Mutating an antibody Fv against a Burkholderia pentapeptide repeat protein

Target, a pentapeptide repeat-containing protein from Burkholderia (possibly a single domain): MEGADLSRLDLRGVRFERGALAEASFVGATLAQTAWIRCRARQTSFASADLEDARFQSCDLHDTNRRRSKLGSWCFDECHQNR

Starting Fv (each chain numbered sequentially; H: marks heavy, L: light, and no prefix the target): VH: DVQLQESGPSLVKPSQTLSLTCSVTGDPRSIVIWSWIRKFPGNRLEYMGYVFFTGETDYNPSLKSRISITRDTSKNQYYLDLNSVTTEDTATYYCANYLGEYWGQGTLVTVSA VL: DIVLTQSPATLSVTPGNSVSLSCRASQSVRKLLHWYQQKSHESPRLLIKFASELASGIPSRFSGSGSGTDFTLSINSVETEDFGMYFCQQTDDGVGTFGGGTKLEIK

Folding the sequences together gives this model.
């Protein structure tokens, strides 16, 4: 999935496990209640995405774009990010 | 406007591979995750697994050693291969999108000698 | 493994009355719980997604509620076309699991 364009898709509740997502685009996607487990998501864009109640566990999230995203009850556990 | 249709054999012998095709017509762009579900005699449903339009899969752990779900995007077709079948695999097989907003009509596959 | 327990197994009802069907999960599935109807000789039909969201084309007499482990499908004023099997499905662990179903039949 590296560099894949998943923008504006409805992916609510989808589970991404060990995803190679570097530089992927989820711009404007519906990602509420998704689970992201051990994903490599450096430089992935979540701009304008709905991530309410999304869960990230053991993910690499360095340099992700989360501008204008809806984070709500966003939950991180053992993730790596630069903020 | 999206229509799904299962095709393949209705009878498979034990130890063989069950192979089914799902053909998608209409506006297939709205389907990004393609799924296989089966219904056993006695009204028990089992979600078998799915494939993303990009080719990544997730499988029911009980089937993981013998299932393969693949796609041919040029034909808008999705495939189920279930290896080493037994009579316990007799079921009606459905293709659907991830949450079952669209379903095929189902195809009964009987596994017997 | 997340187990979904549907109750009752069979529910007999006179058309015009209202019913509630239960689905209980062995652990929290948050709101990732969906309801399906399947009539004899038909494919399953999505009724409710994400615990309470009515699927496209489904009559408003159907509704869903709950979160976590305890979920309910309600049918106000059951019609003769509503008889059949009802299944819940959770998707909190990816492919997910189905409940064993509730048969709704005419009294």
């Amino acid at each position: 999935m590296e560099g894949a364009d998943l923008s504006r898709l409805d992916l609510r509740g989808v589970r991404f496990e060990r995803g190679a997502l570097a530089e992927a685009s989820f711009v404007g996607a519906t990602l509420a209640q998704t689970a992201w487990i051990r994903c490599r998501a450096r430089q992935t864009s979540f701009a304008s995405a709905d991530l309410e109640d999304a869960r990230f566990q053991s993910c690499d999230l360095h340099d992700t774009n989360r501008r204008r995203s809806k984070l709500g009850s966003w939950c991180f556990d053992e993730c790596h990010q630069n903020r | 406007d999206v229509q799904l249709q299962e095709s393949g054999p209705s009878l498979v012998k034990p130890s063989q591979t069950l192979s089914l095709t799902c053909s998608v017509t209409g506006d297939p762009r709205s389907i990004v995750i393609w799924s296989w579900i089966r219904k056993f005699p006695g009204n028990r449903l089992e979600y078998m697994g799915y494939v993303f339009f990009t080719g990544e899969t997730d499988y029911n752990p009980s089937l993981k050693s013998r299932i393969s779900i693949t796609r041919d995007t040029s034909k808008n077709q999705y495939y189920l291969d279930l290896n080493s079948v037994t009579t316990e695999d007799t079921a009606t097989y459905y293709c659907a999108n991830y949450l079952g907003e669209y379903w095929g009509q189902g195809t009964l596959v009987t596994v017997s000698a | 493994d997340i187990v979904l327990t549907q109750s009752p197994a069979t529910l007999s009802v006179t058309p015009g009355n209202s019913v509630s069907l239960s689905c209980r999960a062995s652990q929290s599935v948050r709101k990732l719980l969906h309801w399906y109807q399947q009539k004899s000789h038909e494919s399953p039909r999505l009724l409710i997604k994400f615990a309470s969201e009515l699927a496209s084309g489904i009559p408003s007499r159907f509704s869903g509620s709950g979160s976590g482990t305890d979920f309910t499908l309600s049918i106000n004023s059951v019609e003769t076309e509503d008889f059949g099997m009802y299944f819940c499905q959770q998707t909190d662990d990816g492919v997910g699991t189905f409940g064993g179903g509730t048969k709704l039949e005419i009294k």

All structures and binding outcomes here came from computation, and none was measured.

The first step put tryptophan in place of H:Phe52, isoleucine in place of H:Thr54, tyrosine in place of L:Arg30 and asparagine in place of L:Lys31. In CDR-H2, H:Phe52 had rested against Met1, Val14 and Phe16, and H:Thr54 had grazed Met1. In CDR-L1, both residues had touched Gln33, and the arginine had hydrogen-bonded to the Asp53 backbone. The set was computed to be strongly unfavorable. No reliable complex emerged, so the cause stayed uncertain, though tryptophan may have been too bulky.

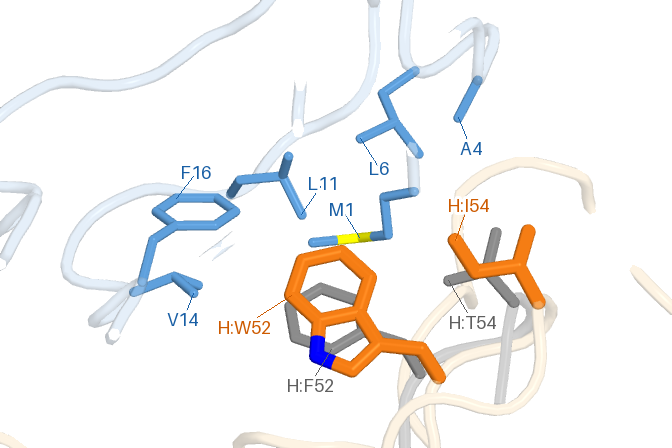
Tryptophan at H:52 and isoleucine at H:54 near Met1, Val14 and Phe16, with old side chains gray, new ones orange and target residues blue. Each close-up shows one of several predicted models, with close polar atoms joined by dashes; a bond that most other predictions lack is treated as absent in the text.

Step two, again from the starting design, placed leucines at H:Phe52 and H:Phe53, isoleucine at H:Glu56 and asparagine at H:Asp58. H:Phe53 had leaned on Leu6, the glutamate had hydrogen-bonded to the Met1 backbone, and the aspartate had lacked a stable partner. These mutations were computed to be favorable, and the variant became the current lead. H:Ile56 settled against Phe16, Gly19 and Leu21, while H:Leu52 kept Phe16 and H:Asn58 brushed Arg15. H:Leu53 lost touch with the target, but H:Thr54 picked up Leu6. Covering a hydrophobic patch with isoleucine instead of a carboxylate plausibly helped, although no mutation was tested alone.

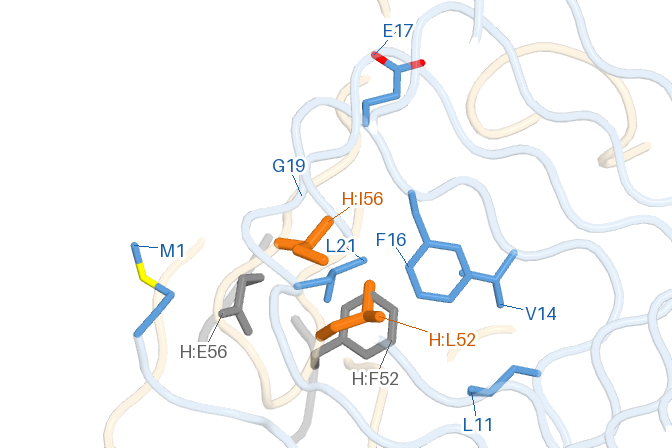
Isoleucine at H:56 and leucine at H:52 with Val14, Phe16, Gly19 and Leu21.

Next came aspartate in place of H:Leu52, phenylalanine in place of H:Gly100 and lysine in place of L:Arg30. The leucine had covered Phe16, the CDR-H3 glycine had made no lasting contact, and the arginine had bonded to the Gln33 and Asp53 backbones. The computed effect was unfavorable. H:Asp52 only grazed Arg15, L:Lys30 only grazed Gln33, and H:Phe100 found no partner. Despite new packing on Met1 and Leu11, H:Ile56 lost Phe16 and H:Tyr50 lost its bond to the Arg15 backbone. A charge beside the hydrophobic patch probably disturbed CDR-H2.

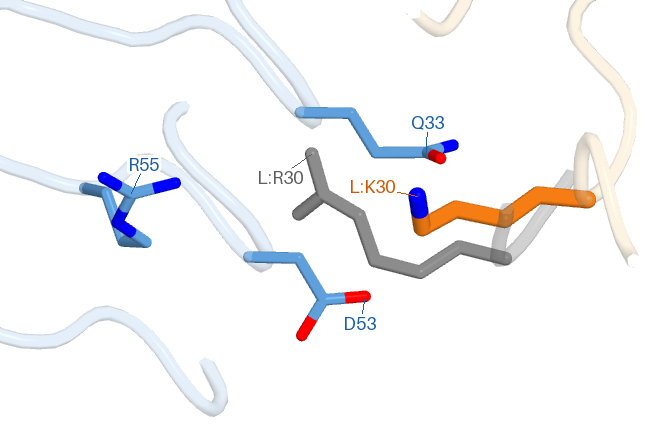
Lysine at L:30 near Gln33, Asp53 and Arg55.

Step four tried leucine in place of H:Tyr50, tryptophan in place of L:Phe50 and aspartate in place of L:Gly94. The tyrosine had bonded to the Arg15 backbone, the phenylalanine had lain against Arg12, and the glycine had skimmed Arg15. This too was computed to be unfavorable. The light-chain replacements kept similar contacts, but H:Leu50 made none, and packing on Leu6 and Leu21 lapsed. Losing the tyrosine's reach and hydroxyl was the likeliest cost.

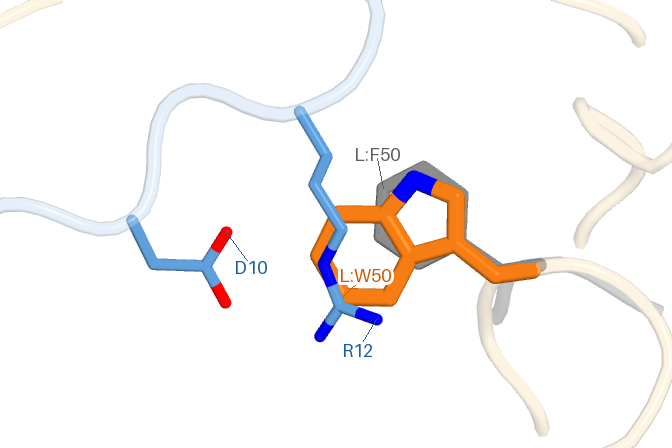
Tryptophan at L:50 beside Asp10 and Arg12.

The fifth step put phenylalanine in place of H:Leu52, glutamates in place of L:Arg30 and L:Leu32, and tyrosine in place of L:Asp93. H:Leu52 had touched Phe16, L:Arg30 Gln33 and Asp53, and L:Leu32 Gly13 and Gln33; the aspartate had lain at the edge of Arg15. The combination was computed to be highly unfavorable, with no trustworthy binding pose. Since the starting design had accommodated H:Phe52, suspicion fell more on the light chain, especially the charge replacing a packed leucine.

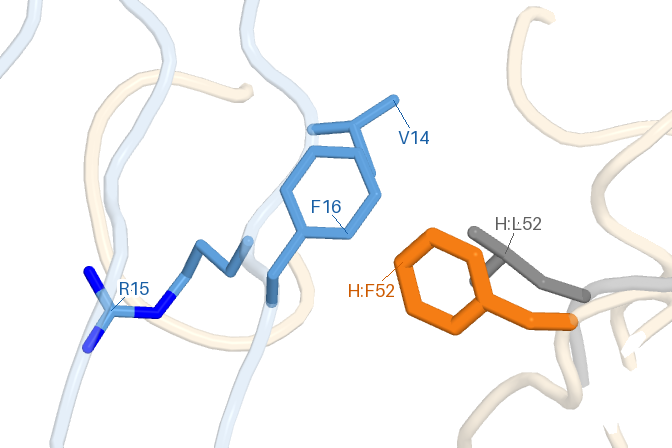
Phenylalanine at H:52, overlaid on the lead's pose, with Val14, Arg15 and Phe16.

Step six brought lysines in place of H:Thr57 and L:Arg30, and asparagine in place of L:Asp92. Only the arginine had engaged the target steadily, at Gln33 and Asp53. The result was computed to be neutral, and the lead was retained. L:Lys30 again merely brushed Gln33, the other replacements stayed clear, and H:Asn58 gained a bond to the Arg15 backbone. The arginine's hydrogen bonds thus seemed dispensable, which pointed toward the heavy-chain mutations as the problem in step three.

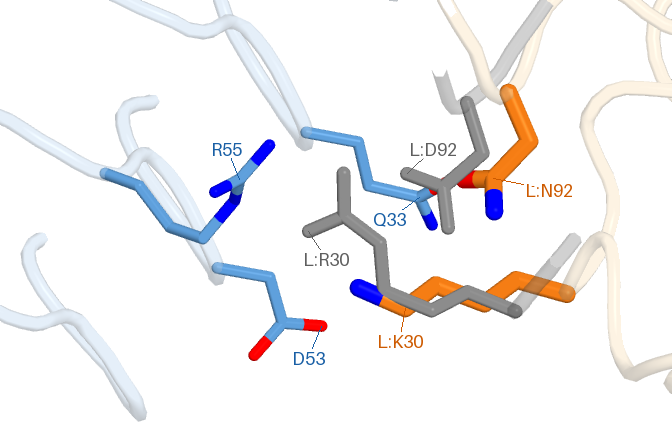
Lysine at L:30 and asparagine at L:92 with Gln33, Asp53 and Arg55.

In step seven, glycines took the place of H:Ser30 and L:Arg30, and threonine that of L:Val95. Again only the arginine had held target contacts. Computed to be favorable, all three were carried forward. H:Gly30 lightly touched Leu9 and L:Gly30 Gln33, while L:Thr95 stayed away. The gains lay elsewhere: H:Val32 took over Leu6 from H:Thr54, H:Asn58 packed against Arg15, and H:Tyr98 bonded to the Arg12 backbone. L:Lys49 also no longer sat close to the like-charged Arg12. Smaller, more flexible loop residues may have let the Fv seat better.

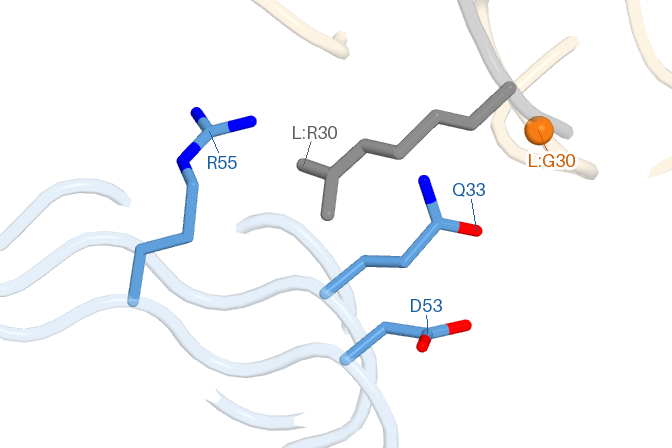
Glycine at L:30 facing Gln33, Asp53 and Arg55.

Step eight put leucine in place of H:Ile56 and proline in place of L:Leu32. The isoleucine had spanned Phe16, Gly19 and Leu21, and the leucine Arg12, Gly13 and Gln33. The pair was computed to be strongly unfavorable. H:Leu56 retained only Gly19, and L:Pro32 scarcely reached Gln33. H:Tyr50 lost Val14, H:Tyr98 lost its Arg12 bond, and L:Lys49 returned toward Arg12. Side-chain shape apparently mattered beyond hydrophobicity, and proline may also have distorted CDR-L1.

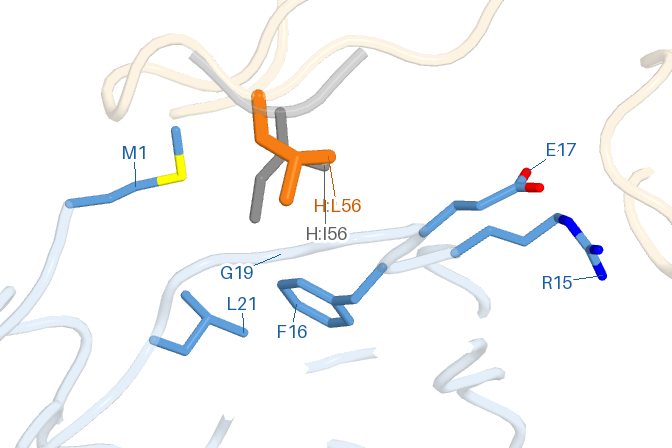
Leucine at H:56 with Phe16, Gly19 and Leu21.

The ninth step introduced lysine in place of H:Tyr50, methionine in place of H:Ile56, glutamate in place of H:Tyr98 and valine in place of L:Asp93. Both tyrosines had packed against Val14, with H:Tyr50 bonding to the backbone of Arg15 and H:Tyr98 to that of Arg12, Gly13 and Val14. The isoleucine had covered the Phe16 patch, and the aspartate had grazed Arg15. The computed outcome was very unfavorable. Of the new residues, only H:Met56 held a contact, with Phe16. Charged chains evidently could not reproduce the tyrosines' mix of ring packing and backbone bonding.

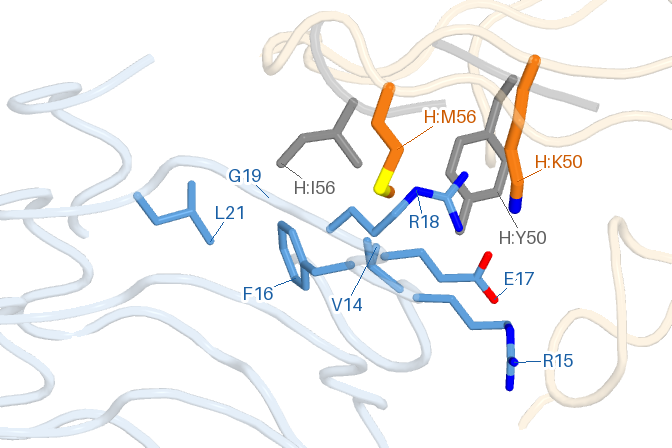
Methionine at H:56 and lysine at H:50 near Val14, Arg15, Phe16 and Leu21.

Step ten tested glycine in place of H:Leu52, aspartate in place of H:Thr54 and phenylalanine in place of L:Leu32. H:Leu52 had covered Val14 and Phe16, the threonine had skimmed Met1, Ala4 and Leu6, and L:Leu32 had met Arg12, Gly13 and Gln33. Together they were computed to be strongly unfavorable. Without a dependable pose, a cavity at H:52, a charge among nonpolar residues and crowding at L:32 all remained possible causes.

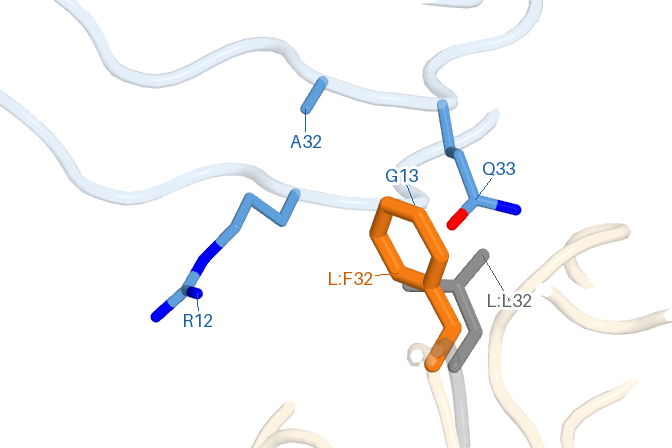
Phenylalanine at L:32, overlaid on the lead's pose, with Arg12, Gly13 and Gln33.

Step eleven, in CDR-L3, put histidine in place of L:Thr91 and glycine in place of L:Asp92. The threonine had just reached Gly13, and the aspartate had by then formed a hydrogen bond to Gln33. This pair was computed to be favorable and became the current lead. L:His91 still only brushed Gly13, and L:Gly92 gave up the bond. The contacts did not explain the gain.

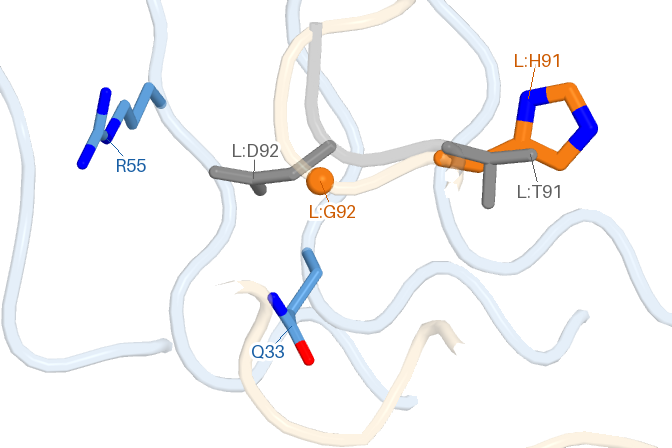
Glycine at L:92 and histidine at L:91 with Gln33 and Arg55.

Then came proline in place of H:Thr54, isoleucine in place of L:Leu32 and leucine in place of L:Phe50. The threonine had rested on Met1, the leucine on Arg12, Gly13 and Gln33, and the phenylalanine on Asp10 and Arg12. The step was computed to be strongly unfavorable. Most contacts survived, though L:Leu50 lacked Asp10 and H:Leu52 lost Val14. Those losses hardly accounted for so large an effect; loop strain or the missing ring against Arg12 may have contributed.

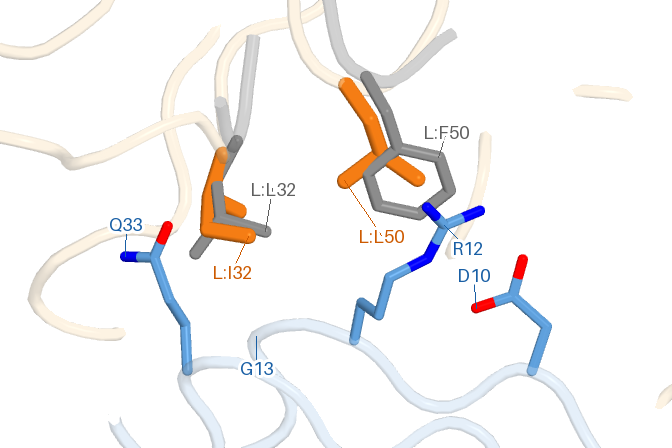
Isoleucine at L:32 and leucine at L:50 with Asp10, Arg12, Gly13 and Gln33.

Step thirteen placed asparagine at H:Tyr50, which had engaged Val14 and the Arg15 backbone, and lysine at L:Gly94, which had grazed Arg15. The mutations were computed to be unfavorable. L:Lys94 packed on Arg15 and formed a salt bridge with Glu17, and H:Asn58 bonded to the Arg15 backbone. However, H:Asn50 made no stable contact, H:Leu52 lost Val14, and H:Tyr98 lost its bonds to Arg12 and Val14. The new polar contacts seemingly could not offset a loosened center.

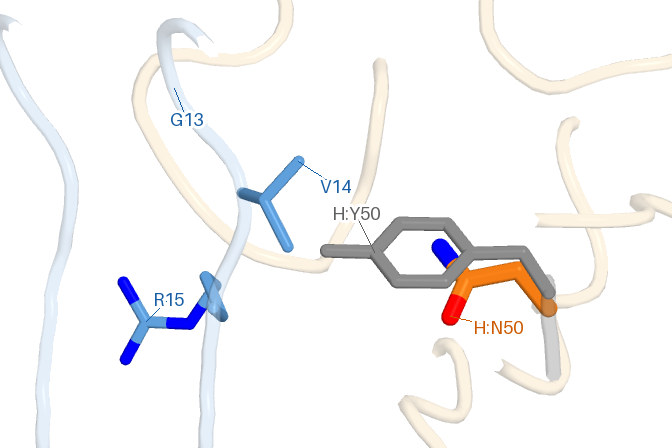
Asparagine at H:50 near Gly13, Val14 and Arg15.

Step fourteen used glutamine in place of H:Thr54, leucine in place of L:Val29 and glutamate in place of L:Asp93. The threonine had touched Met1, the valine's backbone had bonded to Gln33, and the aspartate had skimmed Arg15. The computed effect was unfavorable. The Met1 and Gln33 contacts persisted, but L:Glu93 left the target and H:Tyr50 lost Val14. The larger side chains may have shifted the fit, though the evidence was thin.

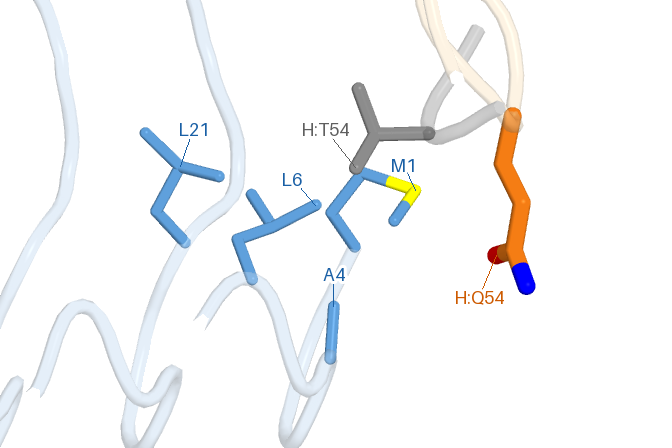
Glutamine at H:54 among Met1, Ala4, Leu6 and Leu21.

The fifteenth step put arginine in place of H:Tyr50, asparagine in place of H:Leu99, valine in place of L:Leu32 and aspartate in place of L:Glu53. The tyrosine had held Val14 and Arg15, L:Leu32 had spanned Arg12, Gly13 and Gln33, and the glutamate had formed a salt bridge with Arg12; H:Leu99 had lacked a steady partner. The set was computed to be highly unfavorable, and no credible complex was predicted. Arginine near Arg15 and shorter side chains around Arg12 were both plausible liabilities.

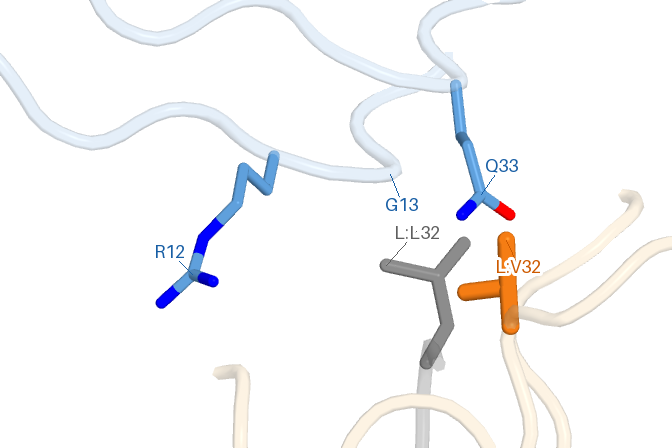
Valine at L:32 with Arg12, Gly13 and Gln33.

Step sixteen tried phenylalanine in place of H:Leu52, leucine in place of H:Tyr98, and asparagines in place of L:His91 and L:Asp93. The leucine had covered Val14 and Phe16, the tyrosine had gripped Arg12 through Val14, and the light-chain pair had brushed Gly13 and Arg15. This was computed to be unfavorable. H:Phe52 reached Met1, Leu6 and Phe16 but not Val14, and the asparagines contributed little. H:Leu98 barely met Val14 and lacked the backbone bonds, probably the main loss.

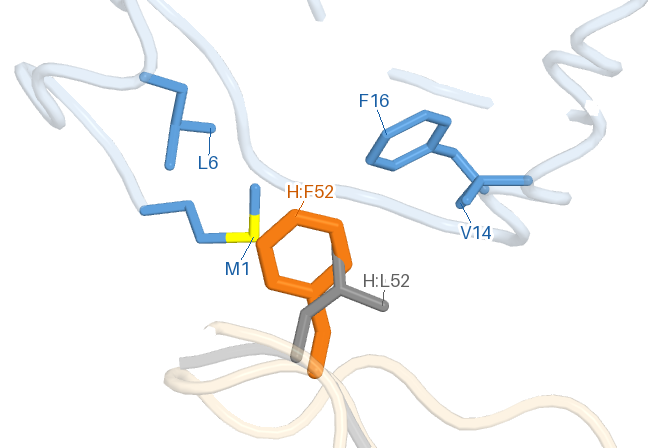
Phenylalanine at H:52 with Met1, Leu6, Val14 and Phe16.

The best design was the lead from step eleven, combining the mutations of steps two, seven and eleven. It was computed to be far more favorable than the start, with a confidently predicted interface.

Its sequence: VH: DVQLQESGPSLVKPSQTLSLTCSVTGDPRGIVIWSWIRKFPGNRLEYMGYVLLTGITNYNPSLKSRISITRDTSKNQYYLDLNSVTTEDTATYYCANYLGEYWGQGTLVTVSA VL: DIVLTQSPATLSVTPGNSVSLSCRASQSVGKLLHWYQQKSHESPRLLIKFASELASGIPSRFSGSGSGTDFTLSINSVETEDFGMYFCQQHGDGTGTFGGGTKLEIK

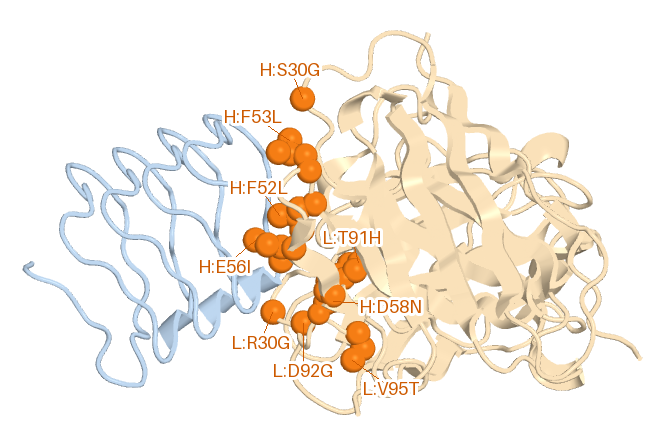
The final complex, with the target pale blue, the Fv pale orange and side chains that differed from the start as orange spheres.

The predictions favored tyrosines at H:50 and H:98, packing on Val14 and hydrogen-bonding to the target backbone from Arg12 to Arg15. Around them, they favored well-fitted aliphatic residues: leucine at H:52 on Val14 and Phe16, isoleucine at H:56 on Phe16, Gly19 and Leu21, and H:Val32 and H:Ile33 on Leu6, Leu9 and Val14. Threonine at H:54 and asparagine at H:58 lined the edges. On the light chain, the favored design met Arg12 with leucine at L:32, an aromatic ring at L:50 and glutamate at L:53, bonded to Gln33 through the CDR-L1 backbone, and carried glycines at L:30 and L:92.

The predictions argued against charges on the hydrophobic patch and against replacing H:Tyr50, H:Tyr98, H:Leu52, H:Ile56, H:Thr54 or L:Leu32, even with similar residues. Because mutations always came in groups, these preferences remained inferences. Overall, preserving the fit around Val14 and Phe16 appeared to matter more for predicted binding than adding polar contacts at the rim.